Scientist: The target is a DUF1801 domain-containing protein from Streptomyces, possibly just one domain of it: MHCTDTEASAARDSAAALRPLLDALQPEMLTAIRETVAGAEKAAWLRVVARRVRAIAPGPYAVAVFANVGPKLGMGHDDYSARNVDLYAEVEDQDEPSETCDFDDAALTRALGALAELLRPSDGAQLDVHLDQEGEGN

The starting design is an 86-residue minibinder: MSEEEKEKQKEAKGLAKRIISDIEFLLEVSKEDEDEKNDDIDEAKGFLFSLGNIIYNIMDKDDPKYKEFKEILEKLYKEIEELKKQ

Folding the sequences together gives this model.
């Protein structure tokens, strides 16, 4: 199956058309959107992270751990991008990861950046992602 | 409007814009990774569904802007579904 540029452009144009309507909302409504959507957005980006990690390291892992997740991730300066992920076979307390993988995946980096903005961790914070085999729902 | 209210409005507008940018990004990434295409499209649909639910819950259904939101969201949903068929 192959997505054409014309059809993707139509969807992007329609998404962009929502912006002026959002900008016209009263501040109280915008605050309600922020508070409600942040939870759904976190869940969605966590699913993207889990899916991309399973593609990079398909073993039976329970948790992926990213060190150095912070506000600069995905801001166009690669100096602060997370570059590896530690994989743990069990959720239980383990001293060392089962595997450590490097990654260079634009969607994973964008998802980590979005999560960093939503969670607002201190620089160098650790992000733990549960690797549900499917259906980590929101 | 107080400075505190201005900051809240700026933050909320930034988050709302982020949702739209994330949908656009996921759609763009789906063009580059055929193996992940349908899952990325499904995540974009999830963002859209969440936005639609919020708009439905907070807006007066008689407000003309609600009808505009609804029309655009329904159109966008159909356009995203068409991406999966290709």
């Amino acid at each position: 199956m192959h997505c054409t540029d014309t059809e993707a452009s139509a969807a992007r144009d329609s998404a962009a058309a929502l912006r002026p309507l959002l900008d016209a909302l009263q501040p109280e409504m915008l605050t309600a959107i922020r508070e409600t959507v942040a939870g759904a957005e976190k869940a969605a980006w966590l699913r993207v992270v889990a899916r991309r990690v399973r593609a990079i390291a398909p073993g039976p892992y329970a948790v992926a751990v990213f060190a150095n997740v912070g506000p600069k991730l995905g801001m166009g300066h690669d100096d602060y991008s997370a570059r590896n992920v530690d994989l743990y076979a069990e959720v239980e307390d383990q001293d060392e990861p089962s595997e450590t993988c490097d990654f260079d995946d634009a969607a994973l980096t964008r998802a980590l950046g979005a999560l960093a903005e939503l969670l607002r961790p201190s620089d160098g914070a650790q992000l733990d992602v549960h690797l549900d085999q499917e259906g980590e729902g929101n | 409007m107080s400075e505190e209210e201005k900051e809240k409005q700026k933050e909320a507008k930034g988050l709302a814009k982020r949702i739209i940018s994330d949908i656009e990004f996921l759609l763009e990434v789906s063009k580059e990774d055929e193996d992940e295409k349908n899952d990325d499209i499904d995540e974009a649909k999830g963002f859209l569904f969440s936005l639609g639910n919020i708009i439905y819950n907070i807006m007066d259904k008689d407000d003309p802007k609600y009808k505009e939101f609804k029309e655009i969201l329904e159109k966008l949903y159909k356009e995203i579904e068409e991406l999966k068929k290709q």

What does the site look like?

Colleague: It is mostly helical. The target offers a hydrophobic stretch around Leu18, Leu22, Ile33 and Val37, then Trp45 and a basic patch of Arg47, Arg51 and Arg52. All three binder helices touch the target. Every structure and outcome here is computed, not measured.

Scientist: Would you expect Glu36Asp, Glu43Val and Leu51Arg to help the binder engage the target?

Colleague: No, they are predicted to hinder it badly, leaving no reliable pose. Both glutamates form salt bridges with the target's basic patch; aspartate has less reach and valine no charge. Arg51 on the binder also brings a charge near target Leu18 and Leu22. Any of these could be responsible.

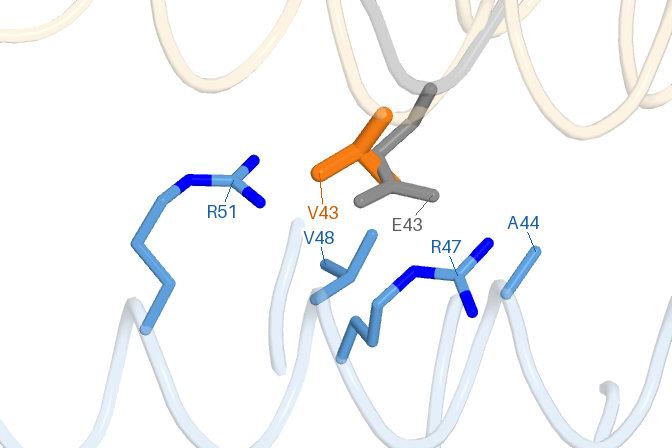
Glu43Val laid onto the earlier pose near target Arg47 and Arg51, with the old side chain gray, the new one orange and target residues blue. Dashes in these pictures mark polar contacts in a single prediction; the text counts only contacts that most of the models share.

Scientist: Could Asp33Pro, Ile54Met and Leu76Ala cost the binder some grip?

Colleague: Yes, the predicted grip loosens sharply, and the placement becomes uncertain. Proline cannot keep Asp33's salt bridge to target Arg52, methionine is more flexible than the isoleucine against target Ile33 and Val37, and alanine offers less surface to target Ala11 and Ala15.

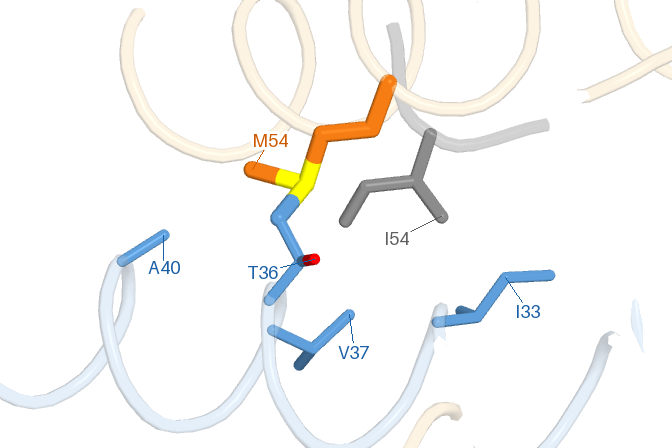
Ile54Met beside target Ile33, Thr36 and Val37.

Scientist: Is the mutant with Ile58Val, Leu83Phe and Gln86Leu a gain or a loss?

Colleague: A large predicted loss, with no dependable pose. Valine shortens the side chain lying on target Met29 and Ile33, phenylalanine adds bulk by target Glu7 and Ala8, and leucine cannot make Gln86's side-chain hydrogen bond to Glu7. Their effects can't be separated.

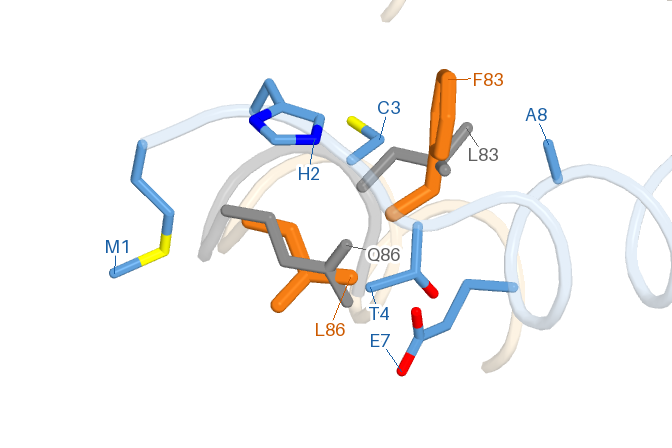
Gln86Leu and Leu83Phe near target Cys3, Glu7 and Ala8.

Scientist: Are Glu68Asp and Lys75Pro likely to hurt the interaction?

Colleague: Yes, the prediction is far worse and settles on no clear pose. Glu68 rests on target Leu21, while Lys75 only grazes target Ser14. Proline may disrupt the binder's third helix, though the shorter aspartate could contribute too.

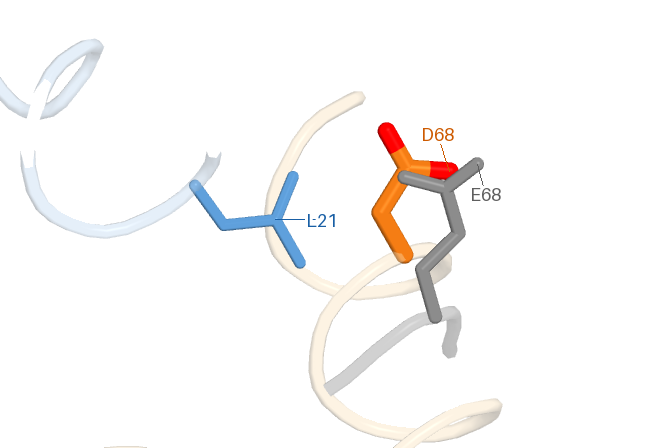
Glu68Asp beside target Leu21.

Scientist: Do Glu24Leu, Asp33Asn and Phe69Tyr make a weaker or stronger partner?

Colleague: Weaker, by prediction, and the binder can't be placed with confidence. Phe69 nestles among target Leu18, Leu21, Leu22 and Leu25, where a hydroxyl may be unwelcome. Asparagine also removes the charge that pairs with target Arg52. Glu24 has only glancing contacts here.

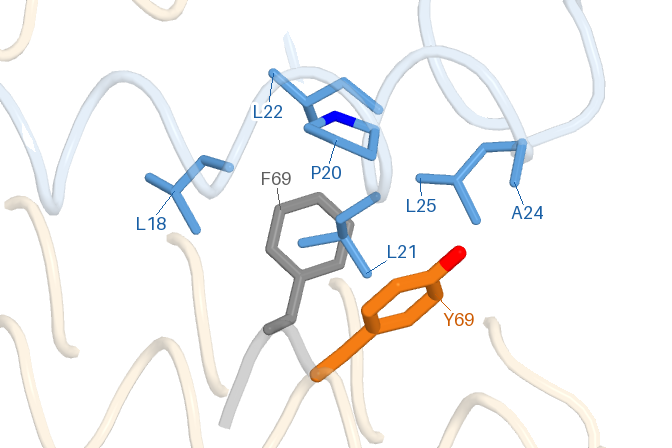
Phe69Tyr among target Leu18, Leu21, Leu22 and Leu25.

Scientist: Would Val29Ile help engagement?

Colleague: No, predicted engagement is about the same. Valine already touches target Ala107, and isoleucine does likewise, so the extra methyl seems to add little. The starting design remains the running best.

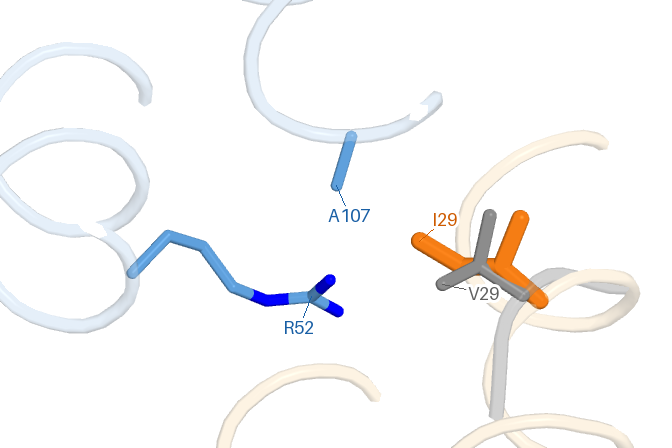
Val29Ile near target Arg52 and Ala107.

Scientist: Could Phe47Trp, Leu51Met and Lys84Glu loosen the grip?

Colleague: Yes, the modelled grip is far looser, with no trustworthy pose. Phe47 lies against target Glu41, Ala44 and Trp45, and tryptophan may be too large there. Leu51 only brushes the target and Lys84 makes no lasting contact, but neither edit can be cleared.

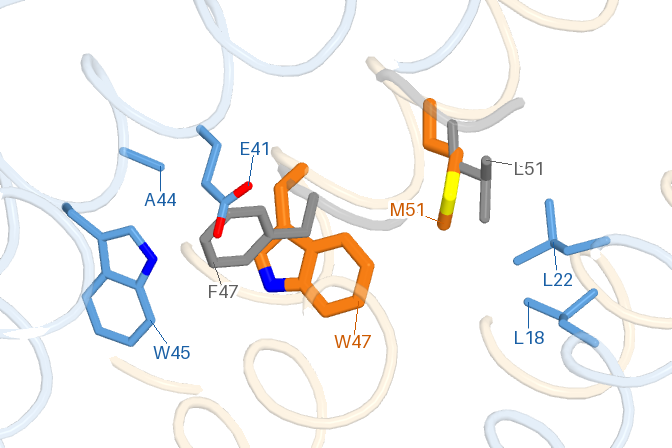
Phe47Trp and Leu51Met laid onto the earlier pose, near target Leu18, Leu22, Glu41 and Trp45.

Scientist: Are Phe47Ile and Lys65Leu a gain or a loss?

Colleague: A large predicted gain, and this mutant becomes the running best. Ile47 keeps the contacts with target Glu41 and Ala44 but gives up Trp45. Lys65 only skims target Leu21 and Ala24, whereas Leu65 sits against Ala24. A smaller residue at 47 may let the helices seat better, and leucine suits the nonpolar surface by 65, but the credit is shared.

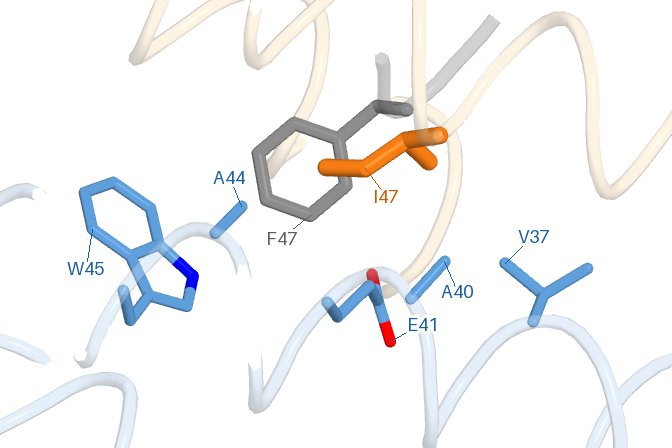
Phe47Ile beside target Glu41, Ala44 and Trp45.

Scientist: Are Leu51Ile and Leu83Lys likely to hurt?

Colleague: Yes, they are expected to hurt badly. Ile51 still only grazes the target, while Lys83 loses leucine's packing on target Glu7 and Ala8. Binder Asp33 and Asp40 also lose their salt bridges to target Arg52, suggesting a disturbance beyond the edited positions.

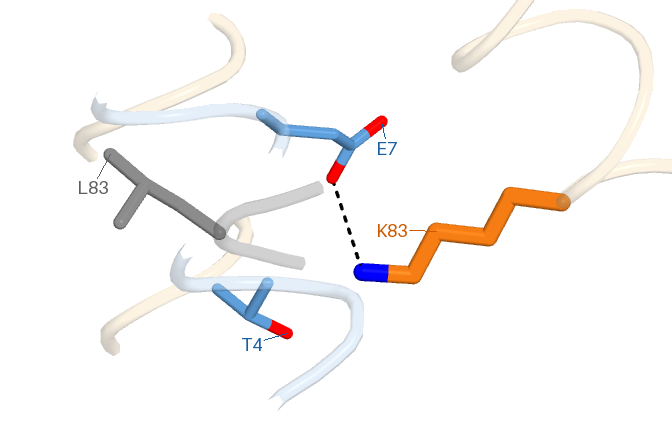
Leu83Lys near target Thr4 and Glu7, with the old binder laid onto the new pose.

Scientist: Do Glu79Leu and Gln86Thr give a weaker or stronger partner?

Colleague: A weaker one, as modelled. Leu79 keeps the packing on target Ala10 and Ala11 but cannot hydrogen-bond to target Ser14. Thr86 loses glutamine's hydrogen bond to target Glu7. Those bonds plausibly help position this end of the binder.

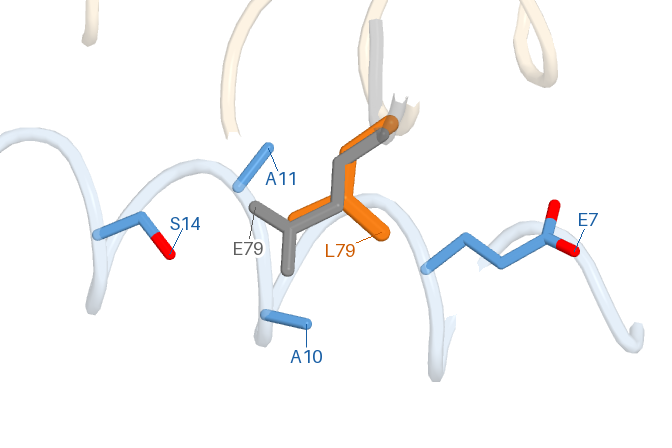
Glu79Leu near target Ala10, Ala11 and Ser14.

Scientist: Would Glu24Leu with Leu48Asn help?

Colleague: No, predicted engagement falls steeply, and no firm pose emerges. In the running best, Glu24 forms a salt bridge with target Arg19, which leucine cannot do. Leu48 hardly meets target Leu18, but polar asparagine might unsettle the binder's own packing.

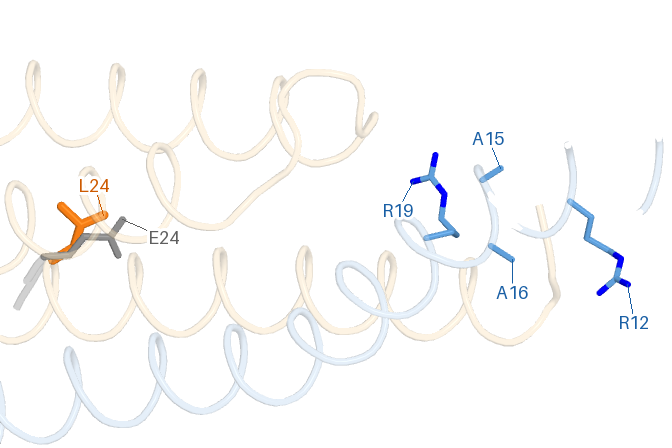
Glu24Leu near target Arg12, Ala15 and Arg19.

Scientist: Could Glu24Trp, Leu26Gly and Leu27Phe cost some grip?

Colleague: Yes, a great deal in the prediction, which finds no convincing pose. Tryptophan removes that same salt bridge, and phenylalanine adds bulk by target Ala11. Glycine deletes the side chain resting on target Trp45 and tends to destabilize helices.

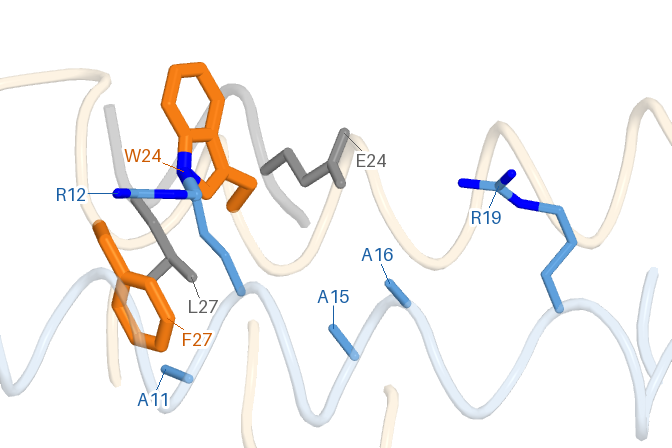
Glu24Trp and Leu27Phe near target Ala11, Ala15 and Arg19.

Scientist: Is Asp22Asn a gain or a loss?

Colleague: Neither; the prediction is a wash. Asparagine replaces a like-charge encounter with target Glu41 by a hydrogen bond and still touches target Trp45. Losses elsewhere, including binder Ser21's hydrogen bond to target Arg19, may offset that. The running best keeps Asp22.

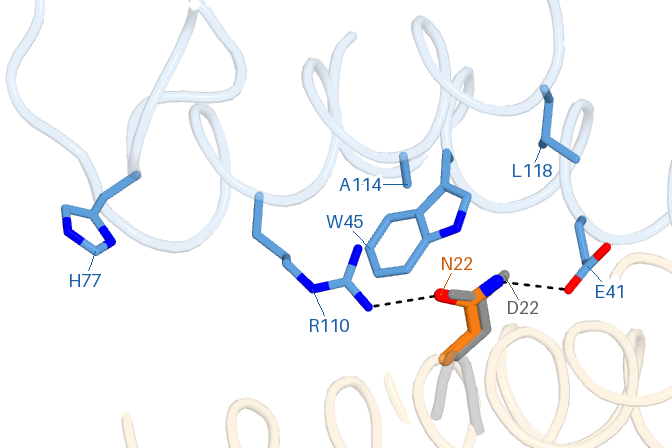
Asp22Asn near target Glu41, Trp45 and Arg110.

Scientist: Is Val29Ile likely to hurt now that Ile47 and Leu65 are present?

Colleague: No, it is predicted to help, and it joins the running best. In this background Val29 merely brushes target Arg52, while Ile29 reaches target Ala107. Binder Leu65 also gains target Leu21 and Leu25, although Asp33 loses its salt bridge. In the starting design valine already reached Ala107, which may explain why the same edit made little difference there.

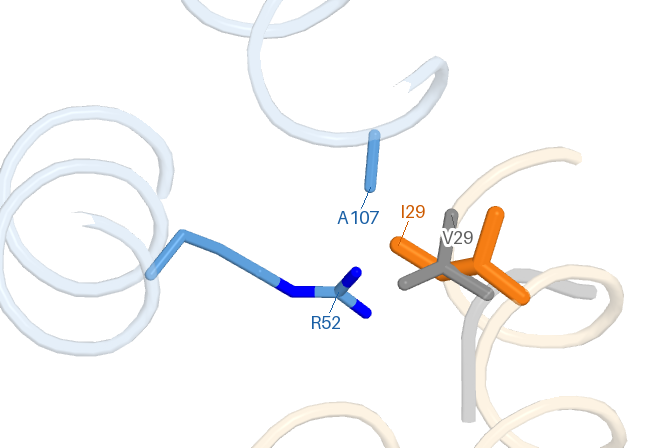
Val29Ile with target Arg52 and Ala107.

Scientist: Does Lys8Ile make a weaker or stronger partner?

Colleague: Apparently neither, in the prediction. Lysine has no stable contact, and isoleucine meets target Pro27. However, binder Lys13 loses target Asp23 and binder Ile20 loses target Leu18, so contacts seem mostly to be traded. The edit isn't carried forward.

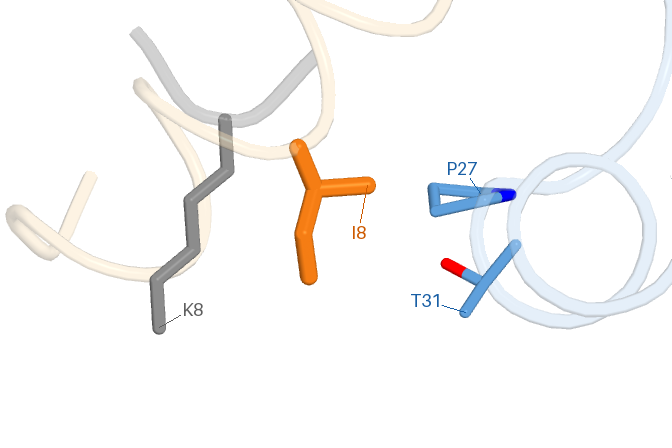
Lys8Ile near target Pro27 and Thr31.

Scientist: Would Asp22Glu, Phe25Ile and Glu43Asp help?

Colleague: No, they are predicted to hinder engagement severely. Glu22 stays near the like charge of target Glu41 while losing aspartate's contacts with target Trp45 and Arg110. Ile25 keeps Trp45 but loses the ring's contacts with target Ala107 and Arg110. Asp43 pairs with target Arg47 but no longer Arg51. Even conservative edits change reach and shape, which probably matters here.

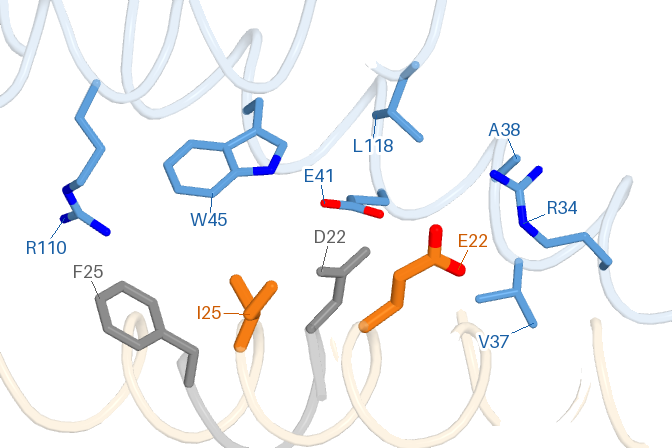
Asp22Glu and Phe25Ile near target Glu41, Trp45 and Arg110.

Scientist: Could Asp40Tyr, Ile58Phe and Leu76Tyr loosen the grip?

Colleague: No, the predicted grip tightens, and this mutant becomes the running best. Tyr40 trades salt bridges with target Arg51 and Arg52 for packing on target Val48 and Arg51 and a hydrogen bond to Arg52. Tyr76 keeps leucine's contacts and adds target Leu18. Phe58 loses isoleucine's packing on target Met29 and Ile33, only skimming Met29. The tyrosines' broader surfaces are a plausible explanation, but no edit is isolated.

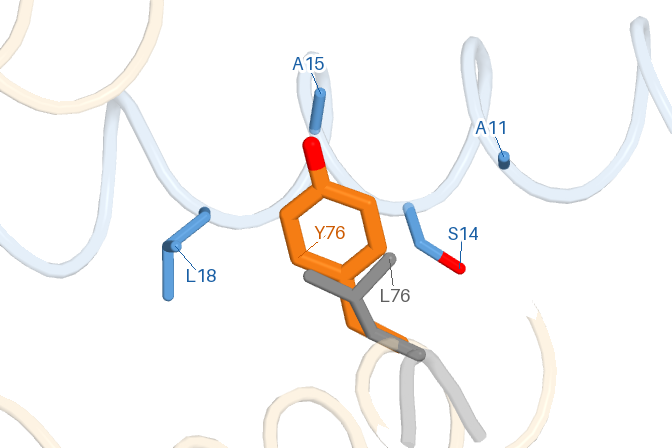
Leu76Tyr against target Ala11, Ser14, Ala15 and Leu18.

Scientist: Which design is best overall?

Colleague: That one, with Val29Ile, Asp40Tyr, Phe47Ile, Ile58Phe, Lys65Leu and Leu76Tyr. It is predicted to bind far better than the start, with a confidently modelled interface. Its sequence is: MSEEEKEKQKEAKGLAKRIISDIEFLLEISKEDEDEKNDYIDEAKGILFSLGNIIYNFMDKDDPLYKEFKEILEKYYKEIEELKKQ

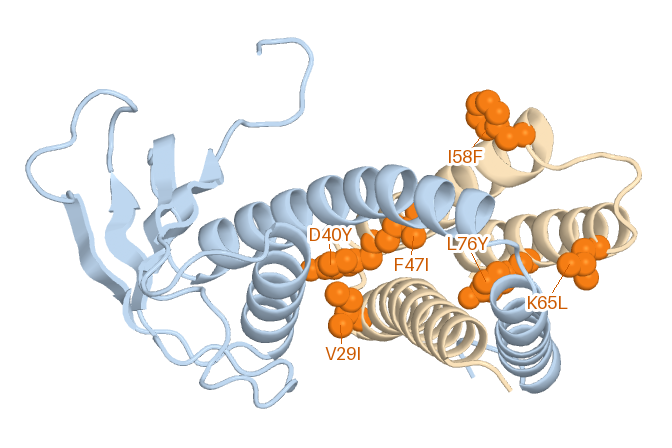
The whole final complex, with the target pale blue, the binder pale orange and side chains that differ from the start as orange spheres.

Scientist: So what does this target want from a binder?

Colleague: The predictions favor nonpolar side chains along its hydrophobic stretch: binder Ile19, Ile20, Leu51, Ile54, Phe69 and Ile72, with Leu65 at the edge. Binder Phe25 and Leu26 cover target Trp45, and medium-sized Ile47 fits by target Ala44. Tyrosines appear suited to binder positions 40 and 76. Isoleucine at 29 helps in one background, though its Ala107 contact doesn't persist in the final model.

They also favor binder Glu36, Asp39 and Glu43 facing target Arg51, and hydrogen bonds from binder Glu79 and Gln86 to target Ser14 and Glu7. They lean against proline or glycine within helices, shortening the glutamates at 36 and 43, removing the charge at 24, replacing Leu51 or Leu83, and putting tryptophan at 47. Those cautions come from combined edits, so each is tentative on its own.